# Nanobody substitutions against an Arthrobacter DUF397 domain-containing protein

Target, a DUF397 domain-containing protein from an unclassified Arthrobacter (possibly a single domain of it): MIPKTVSELQYQIAQTRISPASYSIGEFGDDRSCIVQAPDGDWETFNGERGKKLDLRRWDDEGDACVFFVGTLWAQTMQLLHKDNL

Starting nanobody, numbered sequentially along the chain: QVQLVESGGGLVQPGGSLRLSCAASGFTINDNLMGWFRQDPGKEREFVAALLGILGLTAYADSVKGRFTISRDNAKNTLYLQMNNPKPEDTAVYYCARISWDYGEDTDGVADYWGQGTQVTVSS

Co-folded model of the target and the binder:
Amino acid sequence: MIPKTVSELQYQIAQTRISPASYSIGEFGDDRSCIVQAPDGDWETFNGERGKKLDLRRWDDEGDACVFFVGTLWAQTMQLLHKDNL
Amino acid sequence: QVQLVESGGGLVQPGGSLRLSCAASGFTINDNLMGWFRQDPGKEREFVAALLGILGLTAYADSVKGRFTISRDNAKNTLYLQMNNPKPEDTAVYYCARISWDYGEDTDGVADYWGQGTQVTVSS
Repeated sequence: MIPKTVSELQYQIAQTRISPASYSIGEFGDDRSCIVQAPDGDWETFNGERGKKLDLRRWDDEGDACVFFVGTLWAQTMQLLHKDNL
Repeated sequence: QVQLVESGGGLVQPGGSLRLSCAASGFTINDNLMGWFRQDPGKEREFVAALLGILGLTAYADSVKGRFTISRDNAKNTLYLQMNNPKPEDTAVYYCARISWDYGEDTDGVADYWGQGTQVTVSS
């Protein structure tokens, strides 16, 4: 089950073999999928690139942000599996 | 030592069903990205299904969506592929694999461990 809090998400994803270079939780990271909390308490999901937030989405619900963030990582992995030369 | 052992293959009639099993040792299935792949002689190996158990995530190739189901039993550390309504084009050697999460980077392949394979033949 996808966690509904970022704290639990961070704990569970750390048990996997997912590369830490693929994501950033709680802070901005270049060249990776990010989930952070904004100063106003809303949640942000985006891809970091050269200090900018690409495809930025804001969420008032922490659980929805978690679901979207995990879905982004999952979709990226599935795209790679459909490439040539398996 | 990591090992993946497939079983459950055989001859099945179209419209029937078959369940493949993959017993894993040396690591925990639930914490890893696991997959089923298949290959006909002379063709490239193709993706069938994937599961990341700890997050409850699954994915399927379009050709098997709605017919095949990937699952696992954590107590037995075993991965499954339930094949419902198989078609002659599903005939292949089926492989269980531990998928490399960073596949597509500077990696040597889609998976770091493969089973030996189990033959599935769907009669015409």

All structures and binding outcomes here are computed predictions, with no measurements behind them.

## Trial 1

R98→H with I99→L, both in CDR3, is predicted to bind far worse than the starting design. R98 lies against target R17 despite their shared charge, and I99 against target L81. The variant docks differently, with H98 at target M1 and L99 only grazing W74. Both substitutions are dropped.

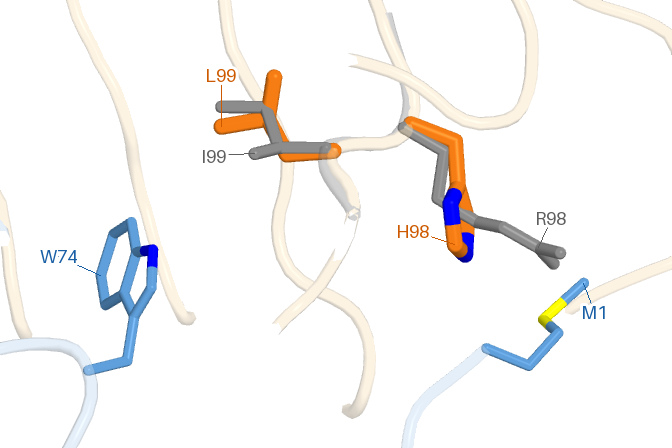
R98→H and I99→L near target M1 and W74, with the old binder laid onto the new pose; old side chains are gray, new ones orange and target residues blue. Here and below, any dashes link polar atoms that lie close in one sampled model; the text follows the consensus of the predictions, so the two can differ.

## Trial 2

L55→W in CDR2 and W101→L in CDR3 are together expected to help. L55 only skims the target, whereas W55 rests against its I2, P3, L9, I13 and V70 and hydrogen-bonds to Q12. The large indole plausibly fills this nonpolar patch while offering a polar NH. Position 101 trades target I18 and W74 for T77, L80 and L81. Although a few contacts elsewhere disappear, the pair becomes the running best.

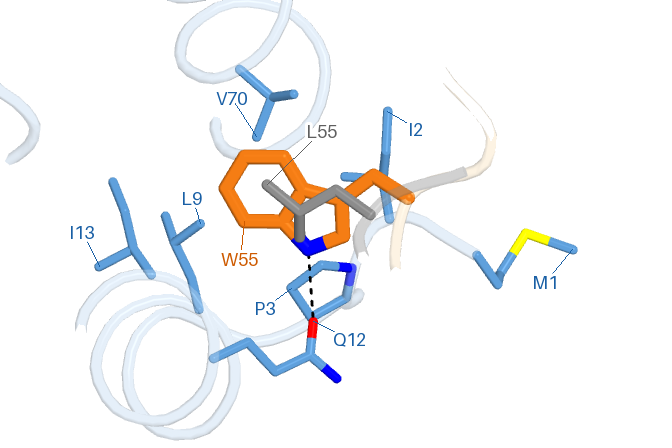
L55→W among target M1, I2, P3, L9, Q12, I13 and V70.

## Trial 3

With I54→F, W55→L and E105→L, the nanobody is predicted to bind worse. F54 keeps its predecessor's contacts and adds target T16, while position 105 stays off the interface. L55 retains only target I2, so losing the tryptophan's broad coverage is the likeliest cost, even with new contacts forming at target R17, I18 and S19. The running best stands.

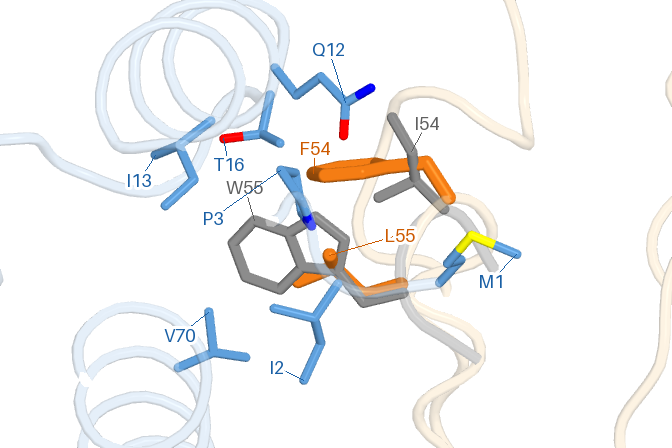
W55→L and I54→F beside target M1, I2, P3, Q12, I13, T16 and V70.

## Trial 4

The CDR3 pair Y103→M and T107→D is predicted to be harmless, with no gain. Methionine preserves the tyrosine's packing against target S22 and L80 but gives up its hydrogen bond to T77, which appears dispensable in this design. Neither residue at 107 holds a steady contact. The pair is not kept.

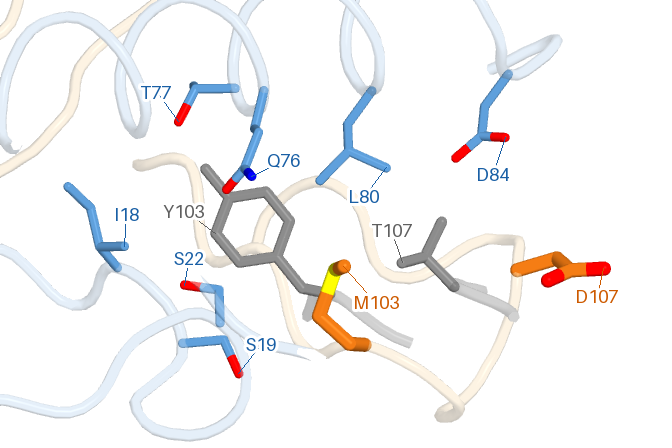
Y103→M and T107→D with target I18, S19, S22, Q76, T77, L80 and D84.

## Trial 5

E105→Y is expected neither to help nor to hurt. This CDR3 position has no lasting target contact with either side chain, so the ring apparently finds nothing to lie against. Framework F37 loses touch with target L86 at no evident cost, and E105 stays.

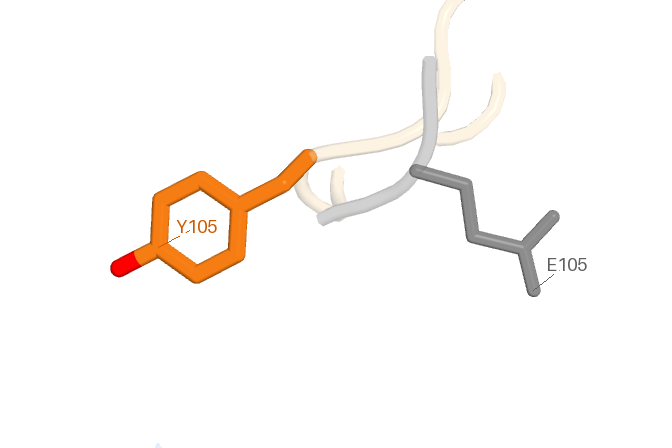
E105→Y, with the old binder laid onto the new pose and no target residue close enough to draw.

## Trial 6

Combining W55→G with Y103→I is predicted to be harmful. The pose changes: G55, with no side chain to cover the nonpolar patch, makes a backbone hydrogen bond to target R57, and I103 moves onto target I18, W74 and T77. Either substitution could be responsible, and neither is retained.

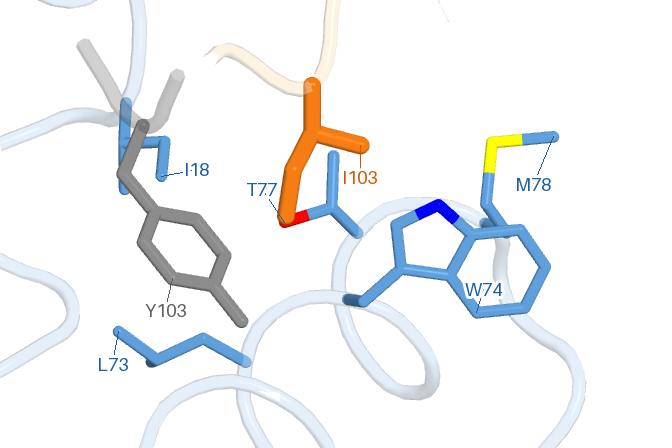
Y103→I near target I18, L73, W74, T77 and M78, with the old binder laid onto the new pose.

## Trial 7

L33→I, R98→S and G109→S leave predicted binding about the same. In CDR1, isoleucine meets target W74 just as leucine does. S98 removes both the like-charge pairing and the packing with target R17, effects that may cancel. Position 109 loses only a faint touch on target N85. The running best is unchanged.

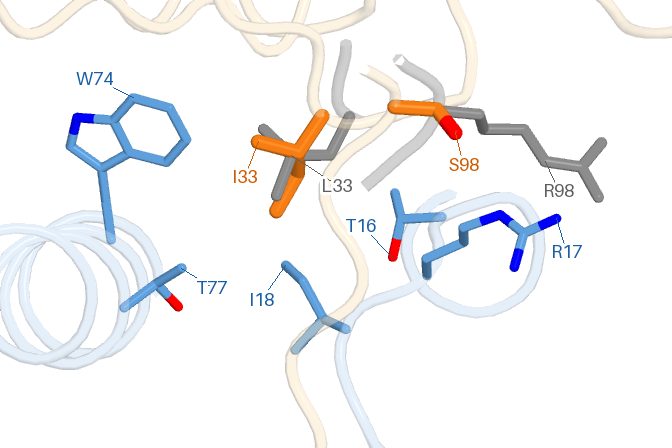
L33→I and R98→S with target T16, R17, I18, W74 and T77.

## Trial 8

A59→M in CDR2 with D102→N in CDR3 is predicted to be harmless but no improvement. Methionine extends the alanine's contact with target M78 to W74, T77 and L81, and position 102 still only brushes target S19. A flexible chain evidently fits at 59, yet the added contact brings no predicted benefit. Both are set aside.

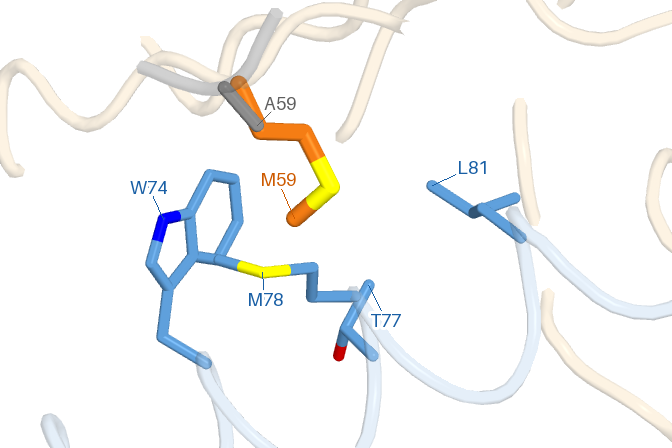
A59→M against target W74, T77, M78 and L81.

## Trial 9

The variant carrying I54→R, G104→K and D108→A is predicted to bind better. R54 preserves the backbone hydrogen bond to target M1 and the packing on Q12, and position 108 remains out of contact. K104 newly reaches target D31, a favorable charge match, though target R32 is also close. Backbone hydrogen bonds appear from binder Y60 to target H82 and from binder L101 to target R17. Credit cannot be divided, and all three enter the running best.

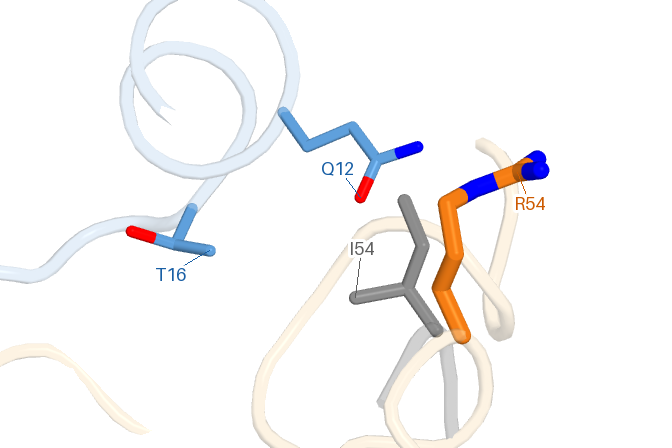
I54→R beside target Q12 and T16.

## Trial 10

D31→S in the binder's CDR1, together with A59→F, is expected to hurt badly. Position 31 loses only glancing contacts with target Q15 and T16. F59 leaves the alanine's place on target W74 and M78 for A75, in a different pose. A rigid ring may not fit where flexible methionine does, though this is not tested alone. The pair is discarded.

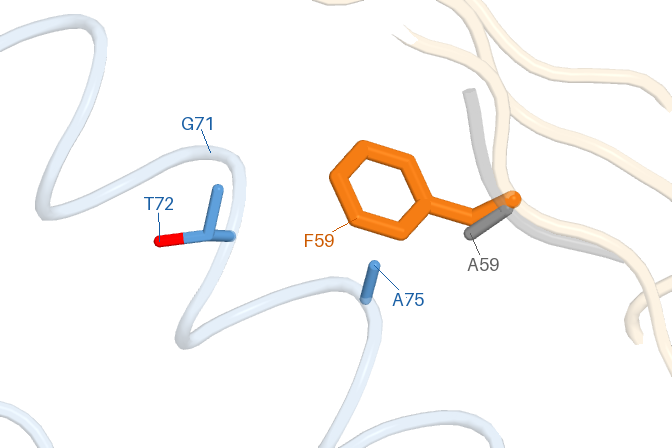
A59→F near target G71, T72 and A75, with the old binder laid onto the new pose.

## Trial 11

On its own, G56→F in CDR2 is predicted to bind worse. Both residues only graze target M1, and binder K104 gains a contact with target A21, so the contacts do not explain the loss. The loop may need glycine's backbone freedom, and G56 stays.

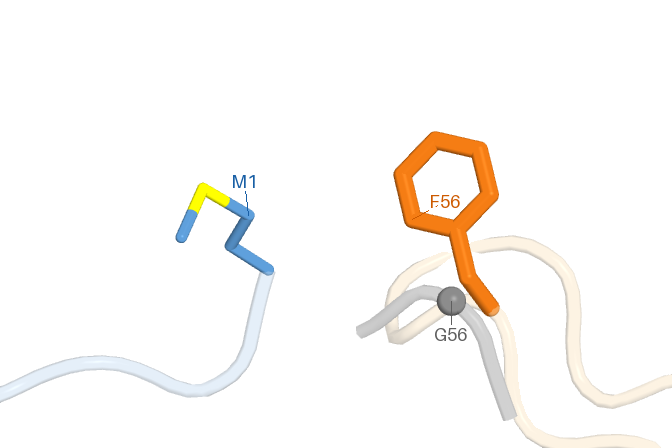
G56→F next to target M1.

## Trial 12

L101→E is predicted to be harmful. The leucine's backbone hydrogen-bonds to the backbone of target R17 and S19. Glutamate lies against R17 and I18 without those bonds, and the link from binder Y60 to target H82 also goes. An opposite charge near R17 apparently cannot replace the backbone pairing, so L101 remains.

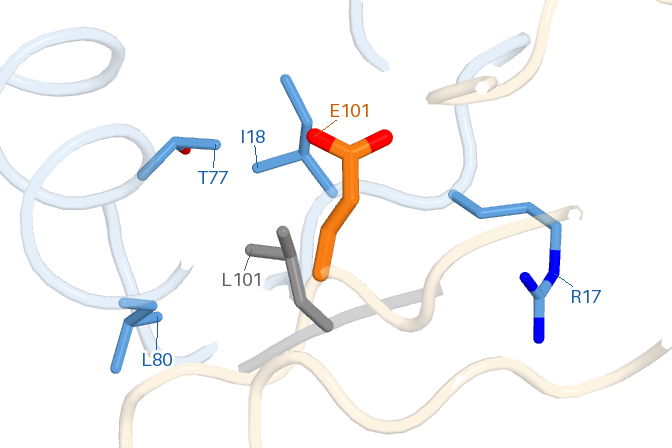
L101→E with target R17, I18, T77 and L80.

## Trial 13

A59→P, L101→G and Y103→G yield a nanobody predicted to bind far worse, with no reliable docking arrangement. In the running best, Y103 nestles among target I18, S22, L73, Q76, T77 and L80, with hydrogen bonds to S22, L73 and T77. The glycines strip away side chains and probably loosen CDR3, while proline may distort CDR2. None is carried forward.

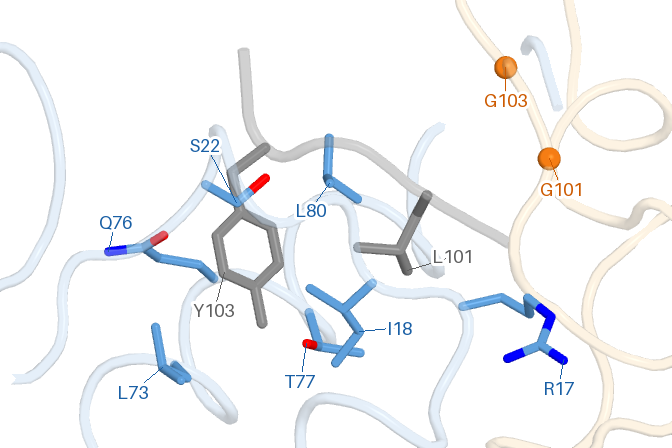
Y103→G and L101→G with target R17, I18, S22, L73, Q76, T77 and L80, the variant laid onto the earlier design's pose.

## Trial 14

R98→P alone is expected to help. Proline keeps the packing against target R17 without the arginine's repelling charge, and it may also stiffen the base of CDR3. Charge removal is probably only part of the reason, since the variant with S98, which loses that packing, shows no gain. Binder D31 now meets target Q15 and binder K104 meets target S22, while the salt bridge from binder D112 to R17 is lost. P98 joins the running best.

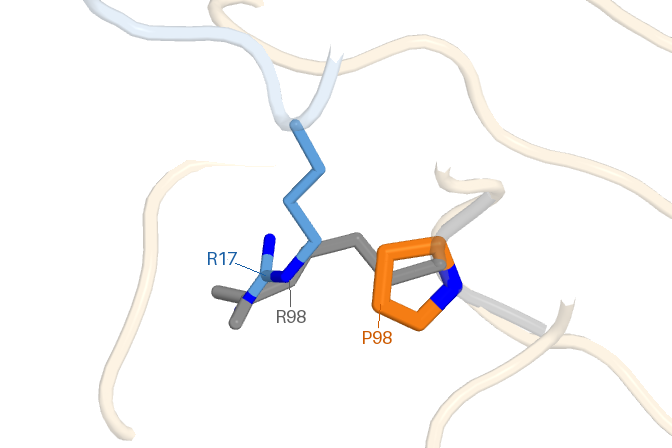
R98→P against target R17.

## Trial 15

Together, L57→I, P98→L and Y103→W are expected to hurt severely. In an altered pose, I57 adds target G71 to its W74 contact, and L98 leaves target R17 and scarcely reaches M1. W103 still hydrogen-bonds to target T77 but shifts from S22, Q76 and L80 toward V70 and W74. Either CDR3 substitution could unseat the loop, and all three are dropped.

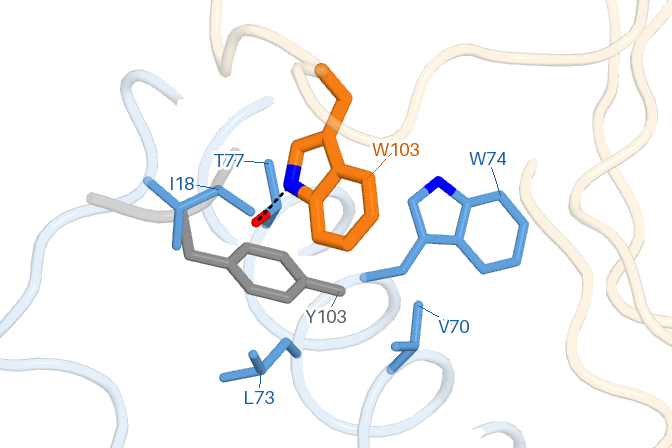
Y103→W near target I18, V70, L73, W74 and T77, with the old binder laid onto the new pose.

## Trial 16

S100→Y, L101→Y and K104→E are predicted to be very harmful. Y100 loses the serine's contact with target R17, and E104 loses the lysine's with target S22. Y101 moves to target S22 and L80, abandoning the backbone bonds to R17 and S19. CDR3 seems to slip out of register, and removing the positive charge near target R32 does not compensate. The running best holds.

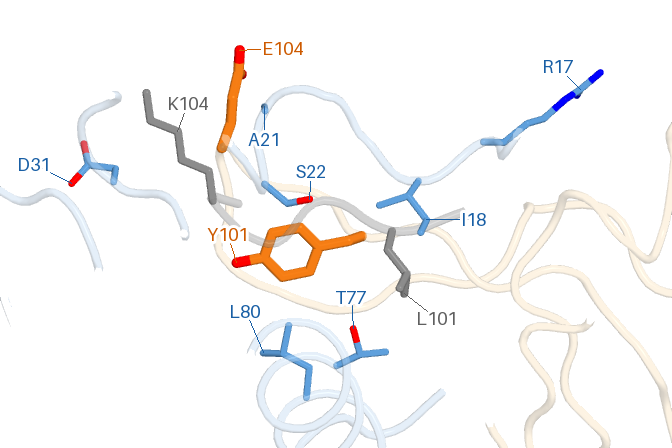
L101→Y and K104→E with target R17, I18, A21, S22, D31, T77 and L80.

## Trial 17

The combination P98→T and Y103→V is predicted to bind far worse. The nanobody docks differently, with T98 off target R17 and only skimming M1. V103 has just a faint contact with R17, and is probably too short to span the tyrosine's site. Neither substitution is isolated, and neither is kept.

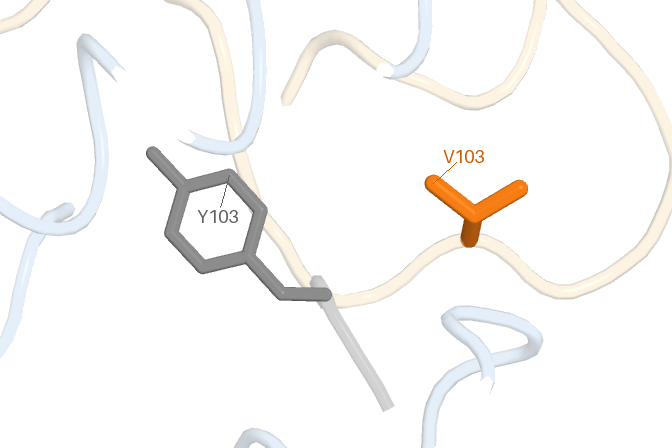
Y103→V, with the old binder laid onto the new pose and no target residue near enough to draw.

## Trial 18

Y103→F, which removes only a hydroxyl, is expected to hurt greatly. The pose changes, and the ring touches target I18, L73, W74 and T77 without the hydrogen bonds to S22 and T77. The hydroxyl likely helps fix the ring in place. Methionine is tolerated in trial 4, so this dependence may arise only once later substitutions seat the tyrosine more extensively. Y103 stays.

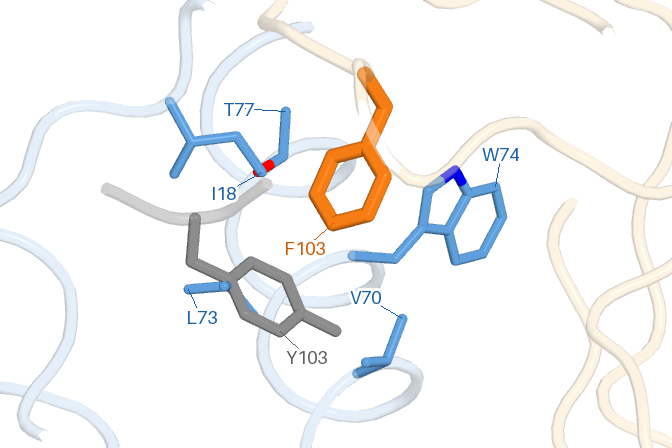
Y103→F near target I18, V70, L73, W74 and T77, with the old binder laid onto the new pose.

## Trial 19

With L101→H, the nanobody is predicted to bind far worse. Histidine keeps the backbone bond to target S19, loses the one to R17, and moves from I18 and T77 to Q76 and L80. Nearby, binder Y103 loses its hydrogen bond to target T77 and its packing on L73. The polar ring appears to disturb its neighbors, and it is not adopted.

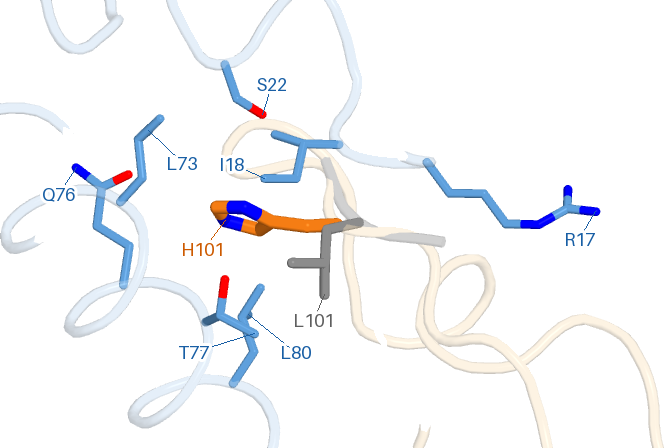
L101→H with target R17, I18, S22, L73, Q76, T77 and L80.

## The final design and what the target wants

The best design overall comes from trial 14 and is predicted, with a confidently modelled interface, to bind far better than the start. It carries I54→R, L55→W, R98→P, W101→L, G104→K and D108→A.

Final sequence: QVQLVESGGGLVQPGGSLRLSCAASGFTINDNLMGWFRQDPGKEREFVAALLGRWGLTAYADSVKGRFTISRDNAKNTLYLQMNNPKPEDTAVYYCAPISLDYKEDTAGVADYWGQGTQVTVSS

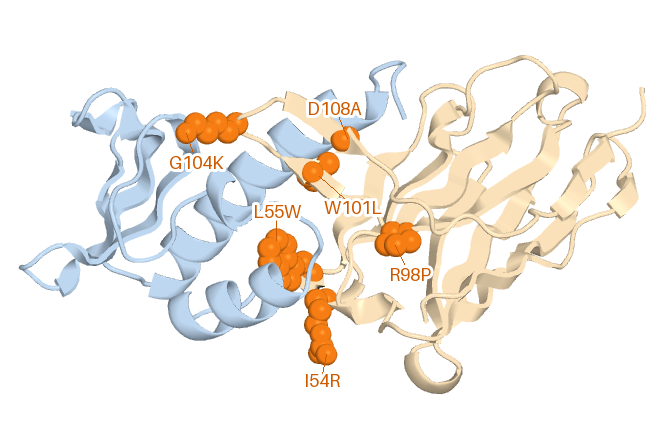
The final complex, with the target pale blue, the binder pale orange and side chains that differ from the start as orange spheres.

In CDR2, the predictions favor tryptophan at 55, covering target I2, P3, L9, I13 and V70 and hydrogen-bonding to Q12, with glycine beside it at 56. Nonpolar binder residues also line the target's helical surface: L33, L52 and L57 on W74, A59 on M78, and F47 and I99 on L81.

In CDR3, they favor proline at 98 against target R17, leucine at 101 with its backbone paired to R17 and S19, and tyrosine at 103 hydrogen-bonded to T77. R54, K104 and A108 are supported only as a group.

The predictions argue against shrinking 55, placing phenylalanine at 56, putting charged or aromatic residues at 101, and removing the hydroxyl of the seated Y103. Phenylalanine and proline at 59 are also suspect, though tried only in combinations. Positions 105, 107 and 109 lie away from the main contacts and offer no predicted gain.